# Residue replacements in a nanobody designed against a gammaproteobacterial orphan protein

The target was an orphan protein from Gammaproteobacteria.

Target sequence: MTSNKPQNIATFAALKTSIANGEEASLKELLANLSMQEIEKSYLIDLAKLSNNPSIIKLLEDIPLDK

Starting nanobody, numbered sequentially along the chain: EVQLVESGGGVVQPGGSLRLSCAASGFTLSNNIMYWYRQAAGIERELIASIFLSGLTSYVDSVKGRFTISRDNSENTMYLQMNSLRAEDTGLYYCAKESAGFSPDYDLFGPNVDVWGQGTLVTVSS

This is the structural model for those sequences.
């Protein structure tokens, strides 16, 4: 696994679905203790921008990046 | 009326270069996540490059350092500069647009493409 930063296909898919559906509470739960690469974060933020959901954009902006 | 049209494909020797273009109509290219895919005969389409709203780019390992995605907002056109071409780069090259908003058929395993171009053929042969 990547060091101290659990990432997998199922988790990333759940993030995409929560963003697409505007499920802020589910997104907060999934993001707890997550970090990701800059590209992954940018993609999720862009999806949130396309969905026009400012509260979700703010949540995603706080995601820490992997070293 | 949303449409993507690729051009610039051709035949080139190994080590050569090509620049592909993707002209967009019906939407503003720079307000969308855009992709280049390629497809060799008998194989599924492979994502090779992405450009995000911010202009940040991403590439699969097999093309990093050789291919460059870019866009020209005044022409509503995306490009793929392909250098140091190899035989394994042969295939149809498609530009693609990420789906806007929610869809019942949402694809959980990769980019959710709603618009594809027709493709432009790149042949790398000695």
């Amino acid at each position: 696994m990547t060091s101290n930063k659990p990432q997998n296909i199922a988790t990333f898919a759940a993030l995409k679905t929560s963003i697409a559906n505007g499920e802020e509470a589910s997104l907060k739960e999934l993001l707890a203790n997550l970090s990701m690469q800059e590209i992954e974060k940018s993609y999720l933020i862009d999806l949130a921008k396309l969905s026009n959901n400012p509260s979700i954009i703010k949540l995603l902006e706080d995601i820490p990046l992997d070293k | 009326e949303v449409q993507l049209v690729e051009s610039g494909g051709g035949v080139v020797q190994p080590g050569g270069s090509l620049r592909l273009s993707c002209a967009a109509s019906g939407f503003t290219l720079s307000n969308n996540i855009m992709y280049w895919y390629r497809q060799a005969a008998g194989i599924e389409r492979e994502l090779i490059a992405s450009i995000f709203l911010s202009g940040l780019t991403s590439y699969v390992d097999s093309v990093k350092g050789r291919f460059t995605i870019s866009r020209d907002n005044s022409e509503n056109t995306m490009y793929l500069q392909m250098n140091s071409l190899r035989a394994e780069d042969t295939g149809l090259y498609y530009c693609a647009k990420e789906s806007a908003g929610f869809s019942p058929d949402y694809d959980l395993f990769g980019p959710n493409v709603d618009v594809w171009g027709q493709g432009t053929l790149v042949t790398v042969s000695s």

All structures and binding outcomes described here were predicted by computation, and none was measured.

## 1. Y106F and P111A

In the binder's CDR3 loop, Y106F removed a hydroxyl group and P111A relaxed a backbone constraint. Neither original residue had assignable contacts, because the starting design could not be placed reliably on the target. The mutant was predicted to bind less favorably than the starting design, which remained the working design. Its placement was also uncertain, leaving the decline unexplained.

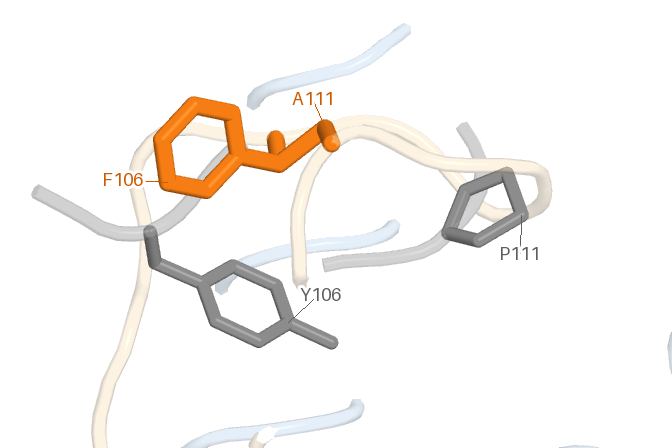
Y106F and P111A, with the previous binder overlaid on the new pose, old side chains in gray and new ones in orange; target residues, blue in close-ups, are too distant to appear here. The close-ups each come from a single predicted structure, whose polar contacts are dashed; the text goes by what most predictions agree on, which may be fewer bonds.

## 2. F109I

F109I exchanged an aromatic CDR3 residue, whose contacts were unknown, for a smaller, branched one. The replacement was expected to raise affinity for the target, and the mutant became the working design. The binder now adopted a defined position, with its I109 against target I9. Isoleucine probably fitted this aliphatic spot on the helix better than a broad phenyl ring.

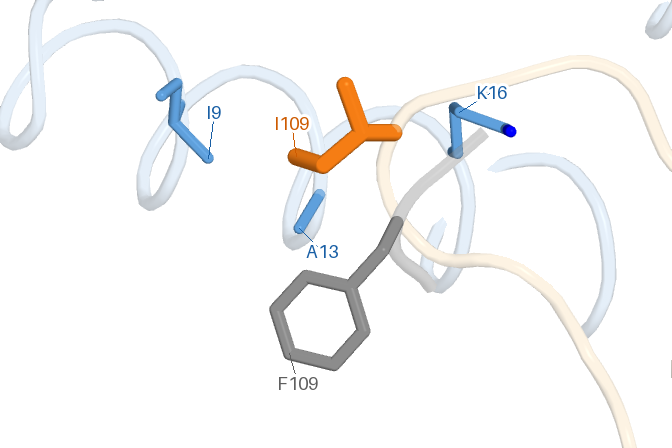
F109I with target residues I9, A13 and K16.

## 3. I33D, L53R, S58I and L108S

Binder I33 in CDR1 had rested against target Y43, D46 and L50. In CDR2, L53 had touched target D46 and K49, with its backbone hydrogen-bonded to D46, and S58 had met target I39. L108 in CDR3 had contacted target A13. When the replacements were modeled, the complex was strongly destabilized, and they were discarded. No reliable binding mode remained. Putting charged or polar groups at hydrophobic contacts may have been costly, but the individual effects could not be separated.

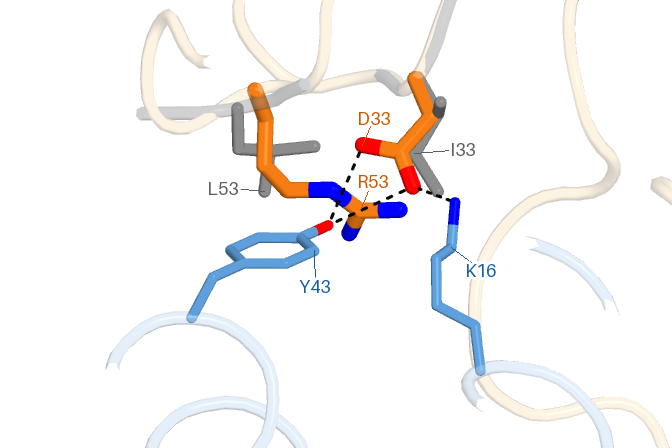
I33D and L53R with target K16 and Y43, the previous binder overlaid on the new pose.

## 4. I33V and L53I

These conservative replacements shortened binder I33, which lay against target Y43, D46 and L50, and moved the branch point of binder L53, beside target D46 and K49. The mutant showed much poorer predicted binding than the working design and was not kept. Its orientation on the target was unresolved. Both side chains were still aliphatic, suggesting that shape mattered at one or both positions.

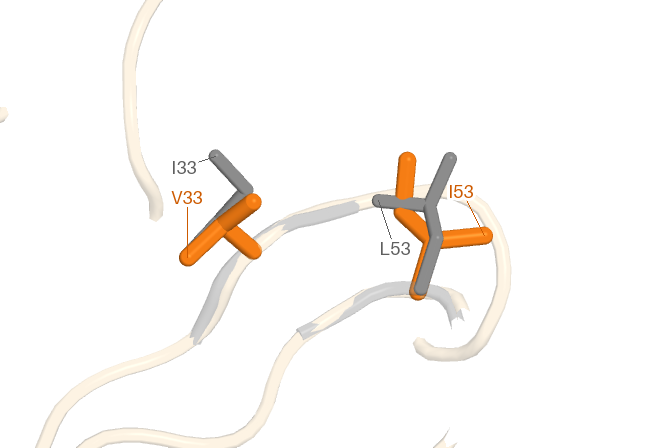
I33V and L53I, with the previous binder overlaid on the new pose.

## 5. F102P

F102P put proline in place of a CDR3 phenylalanine that touched target A20. The mutant was predicted to bind about as favorably as the working design, which was left unchanged. P102 still reached target A20, although binder Y106 lost its packing against target K16 and binder D107 lost its backbone hydrogen bond to that lysine. The aromatic ring at position 102 appeared dispensable.

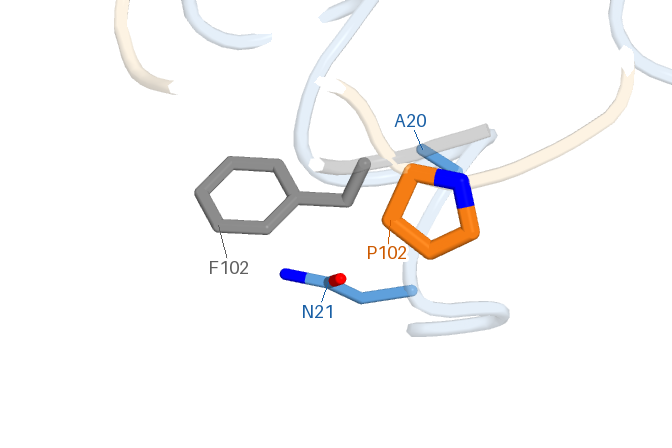
F102P with target A20 and N21.

## 6. E98W and L108T

Binder E98 in CDR3 had hydrogen-bonded to target Y43 and lain against both Y43 and L47, while binder L108 had touched target A13. Together, the replacements were expected to lower affinity sharply, and neither was retained. The new contacts could not be established. Tryptophan may have been too bulky for the glutamate's site, although L108T could also have contributed.

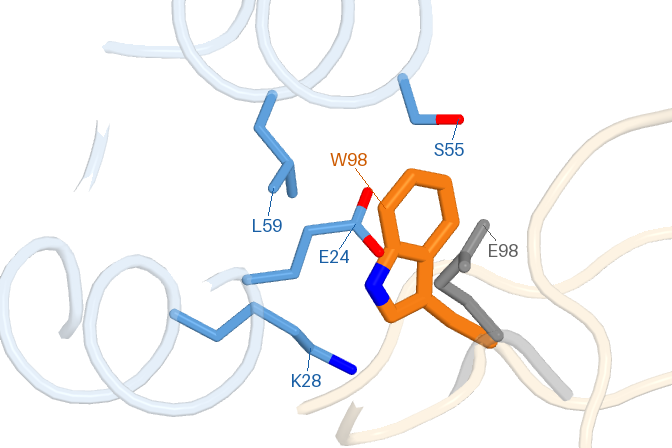
E98W with target E24, K28, S55 and L59, the previous binder overlaid on the new pose.

## 7. P111M

P111M introduced a long, flexible side chain where the binder's proline had only grazed target Y43. When it was modeled, the complex was greatly destabilized, so proline stayed. The mutant had no well-defined position on the target. So faint a contact hardly explained the loss, and proline may instead have helped to hold CDR3 in shape.

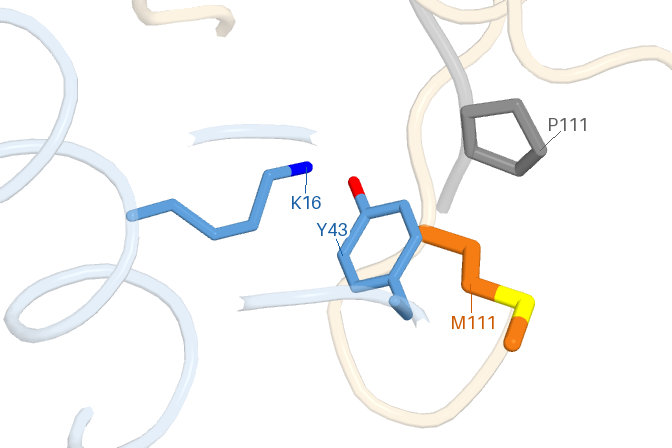
P111M with target K16 and Y43.

## 8. L53Y

L53Y placed an aromatic ring where the binder's leucine had nestled against target D46 and K49 and made a backbone hydrogen bond to D46. The mutant showed far poorer predicted binding and was set aside. It could not be placed with confidence. The larger side chain may have kept the CDR2 backbone from approaching the target helix.

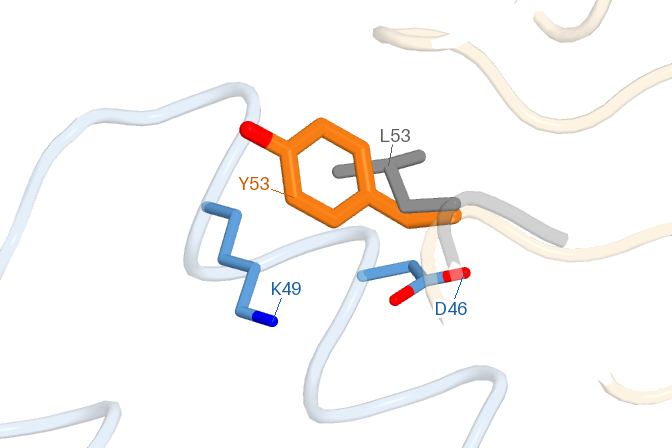
L53Y with target D46 and K49.

## 9. E98S

E98S substituted a short, neutral residue for the binder glutamate that hydrogen-bonded to target Y43 and touched target L47. The mutant was computed to bind much less favorably than the working design, and E98 was kept. No dependable interface emerged. Serine can form hydrogen bonds, but it probably lacked the reach to reproduce either the glutamate's bond or its packing.

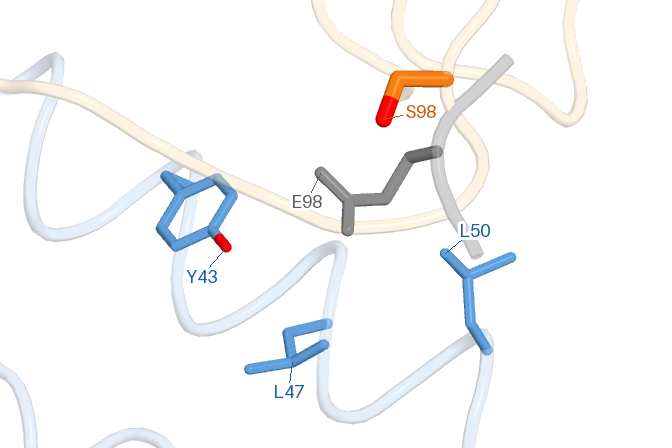
E98S with target Y43, L47 and L50.

## 10. A100L, S103G, D107N and I109F

Within the binder's CDR3, A100 had touched target L50, S103 had lacked a consistent partner, the D107 backbone had bonded to target K16, and I109 had met target I9. The replacements were expected to lower affinity and were not adopted. The binding mode became uncertain. Reversing the earlier gain at position 109 was a plausible cause, though the other changes were not tested separately.

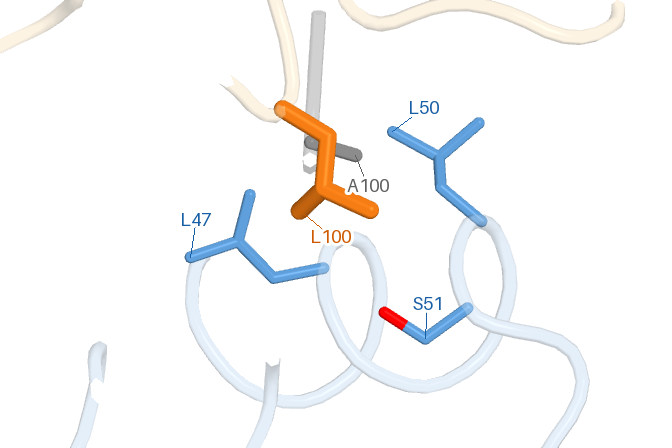
A100L with target L47, L50 and S51.

## 11. N32Y

N32Y enlarged a CDR1 residue that had only brushed target L50. When the replacement was modeled, the complex was severely destabilized, and the working design kept asparagine. The mutant settled into no clear arrangement, so contacts offered no explanation. Tyrosine might have crowded the interface or altered the loop carrying binder I33.

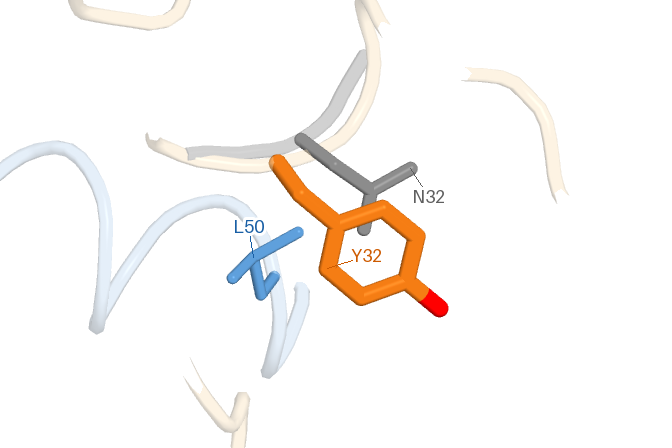
N32Y with target L50.

## 12. I33F, T57I, L108F and P111M

Binder I33 had contacted target Y43, D46 and L50, and binder L108 had contacted target A13. Binder T57 and P111 had made only glancing contact with target I39 and Y43, respectively. The mutant showed poorer predicted binding and was dropped. Its interface was unresolved, and it was unclear why the loss was smaller than with P111M alone. Added hydrophobic bulk did not appear sufficient to improve the fit.

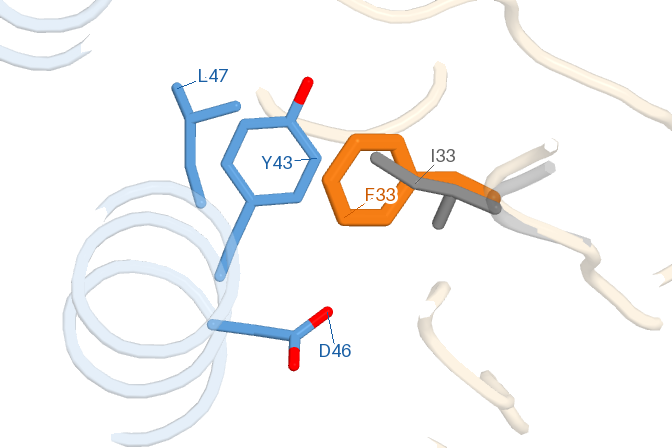
I33F with target Y43, D46 and L47, the previous binder overlaid on the new pose.

## 13. L53D, T57I, Y106R and D107S

Binder L53 had engaged target D46 and K49, and binder T57 had skimmed target I39. The binder's Y106 and the backbone of its D107 had both met target K16. The mutant was predicted to bind far less favorably than the working design and was rejected. No contacts could be trusted. Repulsion was possible between binder D53 and target D46, or binder R106 and target K16, although even an uncharged replacement of L53 had been damaging.

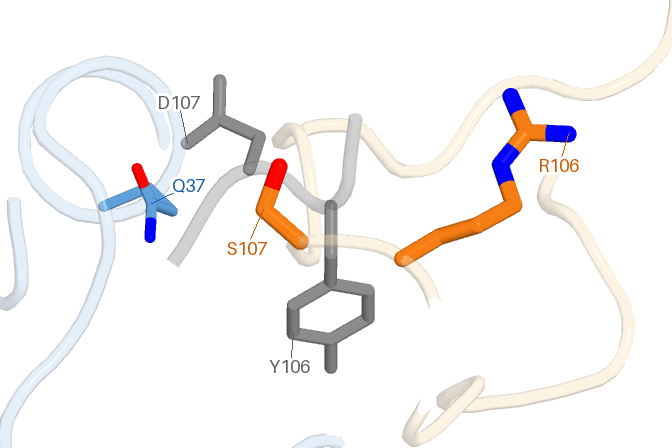
Y106R and D107S with target Q37, the previous binder overlaid on the new pose.

## 14. L53V

L53V shortened the binder leucine lying against target D46 and K49 while keeping it hydrophobic. The replacement was expected to lower affinity greatly and was not carried forward. The binder lost its defined placement. Since both valine and tyrosine fared badly as single replacements, this site probably depended on the particular length and branching of leucine.

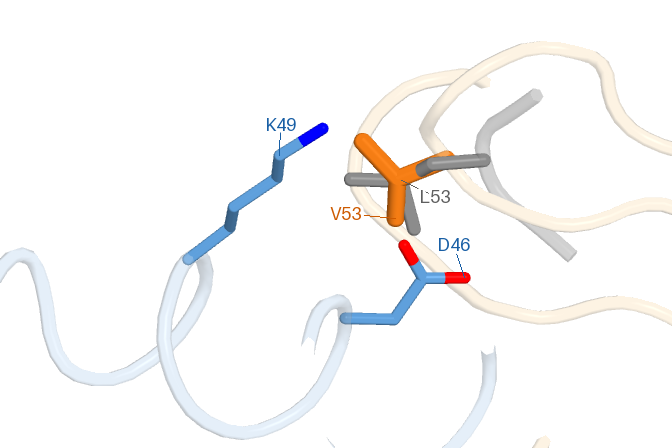
L53V with target D46 and K49.

## 15. Y35E and Y106N

This mutant replaced two binder tyrosines: Y35 in CDR1, which lightly touched target Y43, and Y106, which leaned on target K16. When the pair was modeled, the complex was strongly destabilized, and both tyrosines were retained. The resulting geometry was unreliable. Either ring might have supported the interface or the binder's own loops in a way that a smaller polar residue could not.

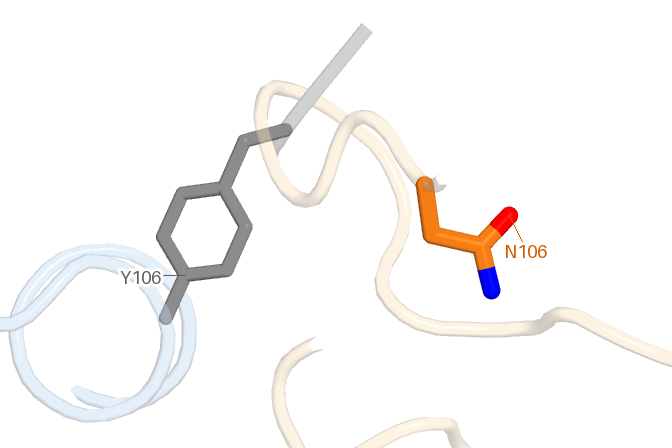
Y106N, with the previous binder overlaid on the new pose.

## 16. Y35R and P111S

Binder Y35 and P111 had each made marginal contact with target Y43. The mutant with arginine and serine at these positions showed much poorer predicted binding, and the working design stood. No convincing binding mode was found. The result was consistent with a structural role for P111, but an effect of the new charge at position 35 could not be excluded.

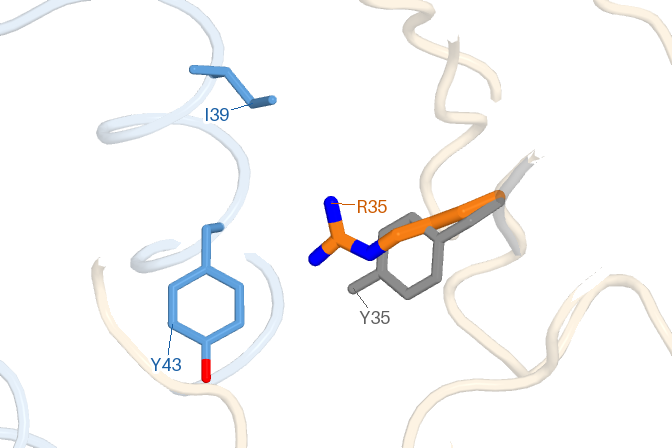
Y35R with target I39 and Y43, the previous binder overlaid on the new pose.

## 17. I33P, S58N, F102P and L108P

Binder I33 had lain against target Y43, D46 and L50, while binder S58, F102 and L108 had touched target I39, A20 and A13, respectively. The mutant was predicted to bind far more favorably than the working design and took its place.

Binder P33 kept contact with target D46 and L50, N58 still met target I39, and P102 only grazed target A20 and N21. Binder P108 rested on target I9 and formed a backbone-to-backbone hydrogen bond with target A13. Elsewhere, binder E98 gained contact with target L50, while binder F52 and Y106 lost their packing against target S42 and K16, respectively. The prolines may have stiffened the loops in conformations suited to the helices. No single replacement could be credited, although the neutral result for F102P alone pointed toward the others or their combination.

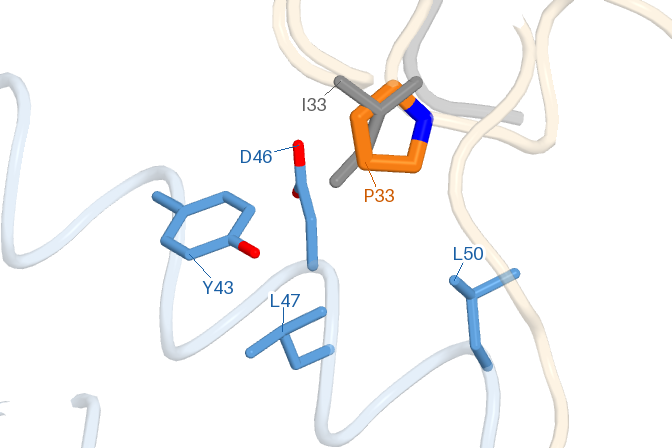
I33P with target Y43, D46, L47 and L50.

## 18. F52L and N58W

In CDR2, F52 had contacted target I39 and Y43, and N58 had contacted target I39. The two replacements were expected to raise affinity, and both entered the working design. Binder L52 kept the phenylalanine's partners and added target S42, while W58 spanned target I39 and M1. Binder P111 also reached target M1, though P108 lost contact with target I9. A smaller residue at 52 and a broad ring at 58 probably improved nonpolar packing around target I39, but their contributions were not isolated.

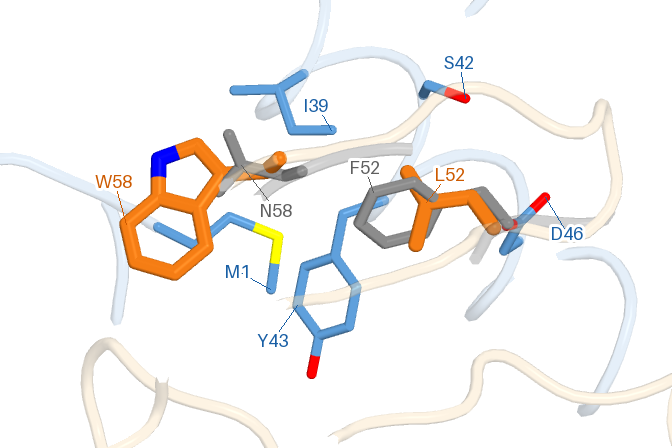
F52L and N58W with target M1, I39, S42, Y43 and D46.

## 19. W58K

W58K put a flexible, charged side chain in place of the binder tryptophan that lay against target M1 and I39. When it was modeled, the complex was greatly destabilized, so tryptophan was kept. The mutant had no reliable orientation. Serine and asparagine had both allowed a defined complex in earlier designs, suggesting that a charge beside these nonpolar residues added to the cost of losing the ring.

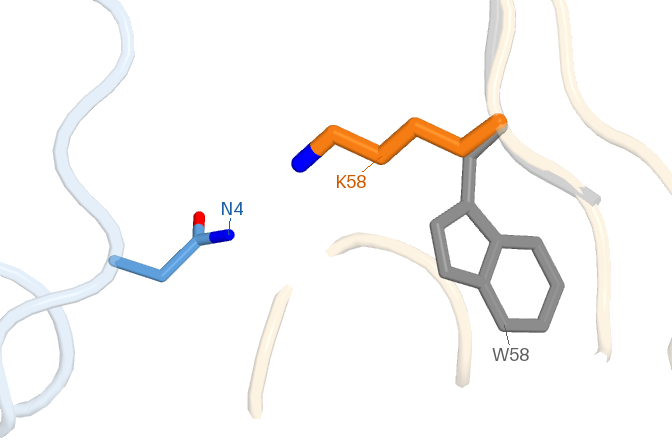
W58K with target N4, the previous binder overlaid on the new pose.

## Final design and the target's preferences

The best design was mutant 18, which differed from the start by I33P, F52L, S58W, F102P, L108P and F109I. It was predicted to bind far better than the starting nanobody, with a confidently modeled interface.

Final sequence: EVQLVESGGGVVQPGGSLRLSCAASGFTLSNNPMYWYRQAAGIERELIASILLSGLTWYVDSVKGRFTISRDNSENTMYLQMNSLRAEDTGLYYCAKESAGPSPDYDPIGPNVDVWGQGTLVTVSS

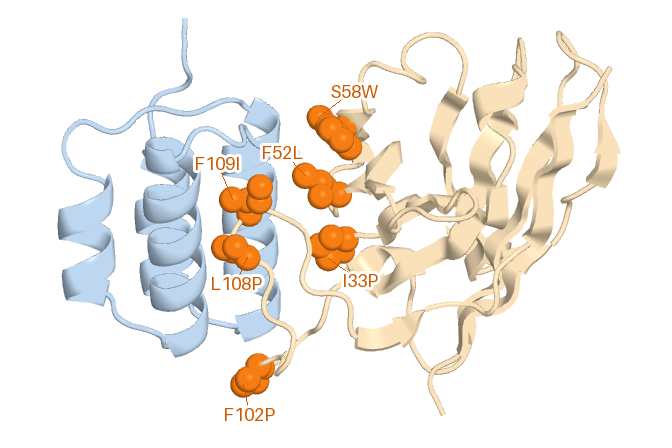
The whole final complex, with the target in pale blue, the binder in pale orange and side chains that differ from the start as orange spheres.

Along the target helix from E38 to L50, the predictions favored closely fitted, mostly nonpolar side chains. Binder L52, L56 and W58 gathered around target I39, with W58 extending to target M1, and binder P33 and L53 met target D46. Leucine was preferred at 53, where the backbone also supplied a hydrogen bond. Position 98 favored glutamate, which could hydrogen-bond to target Y43 while lying against target L47 and L50.

Around target I9, A13 and K16, the predictions favored isoleucine at binder position 109 and a proline-rich CDR3 that bonded largely through its backbone. The main chain of binder D107 and G110 engaged target K16, binder Y106 and P108 bonded to the backbone of target A13, and binder P111 rested on target M1.

The changes most clearly predicted to weaken binding were a larger or smaller residue at binder position 53, a short one at 98, tyrosine at 32, lysine at 58 and methionine in place of P111. Polar replacements at 33, 35, 106 and 108 were disfavored only as parts of combinations, so the evidence against them was weaker. Overall, the models favored matching shape and apparently constrained loops over hydrophobic bulk alone.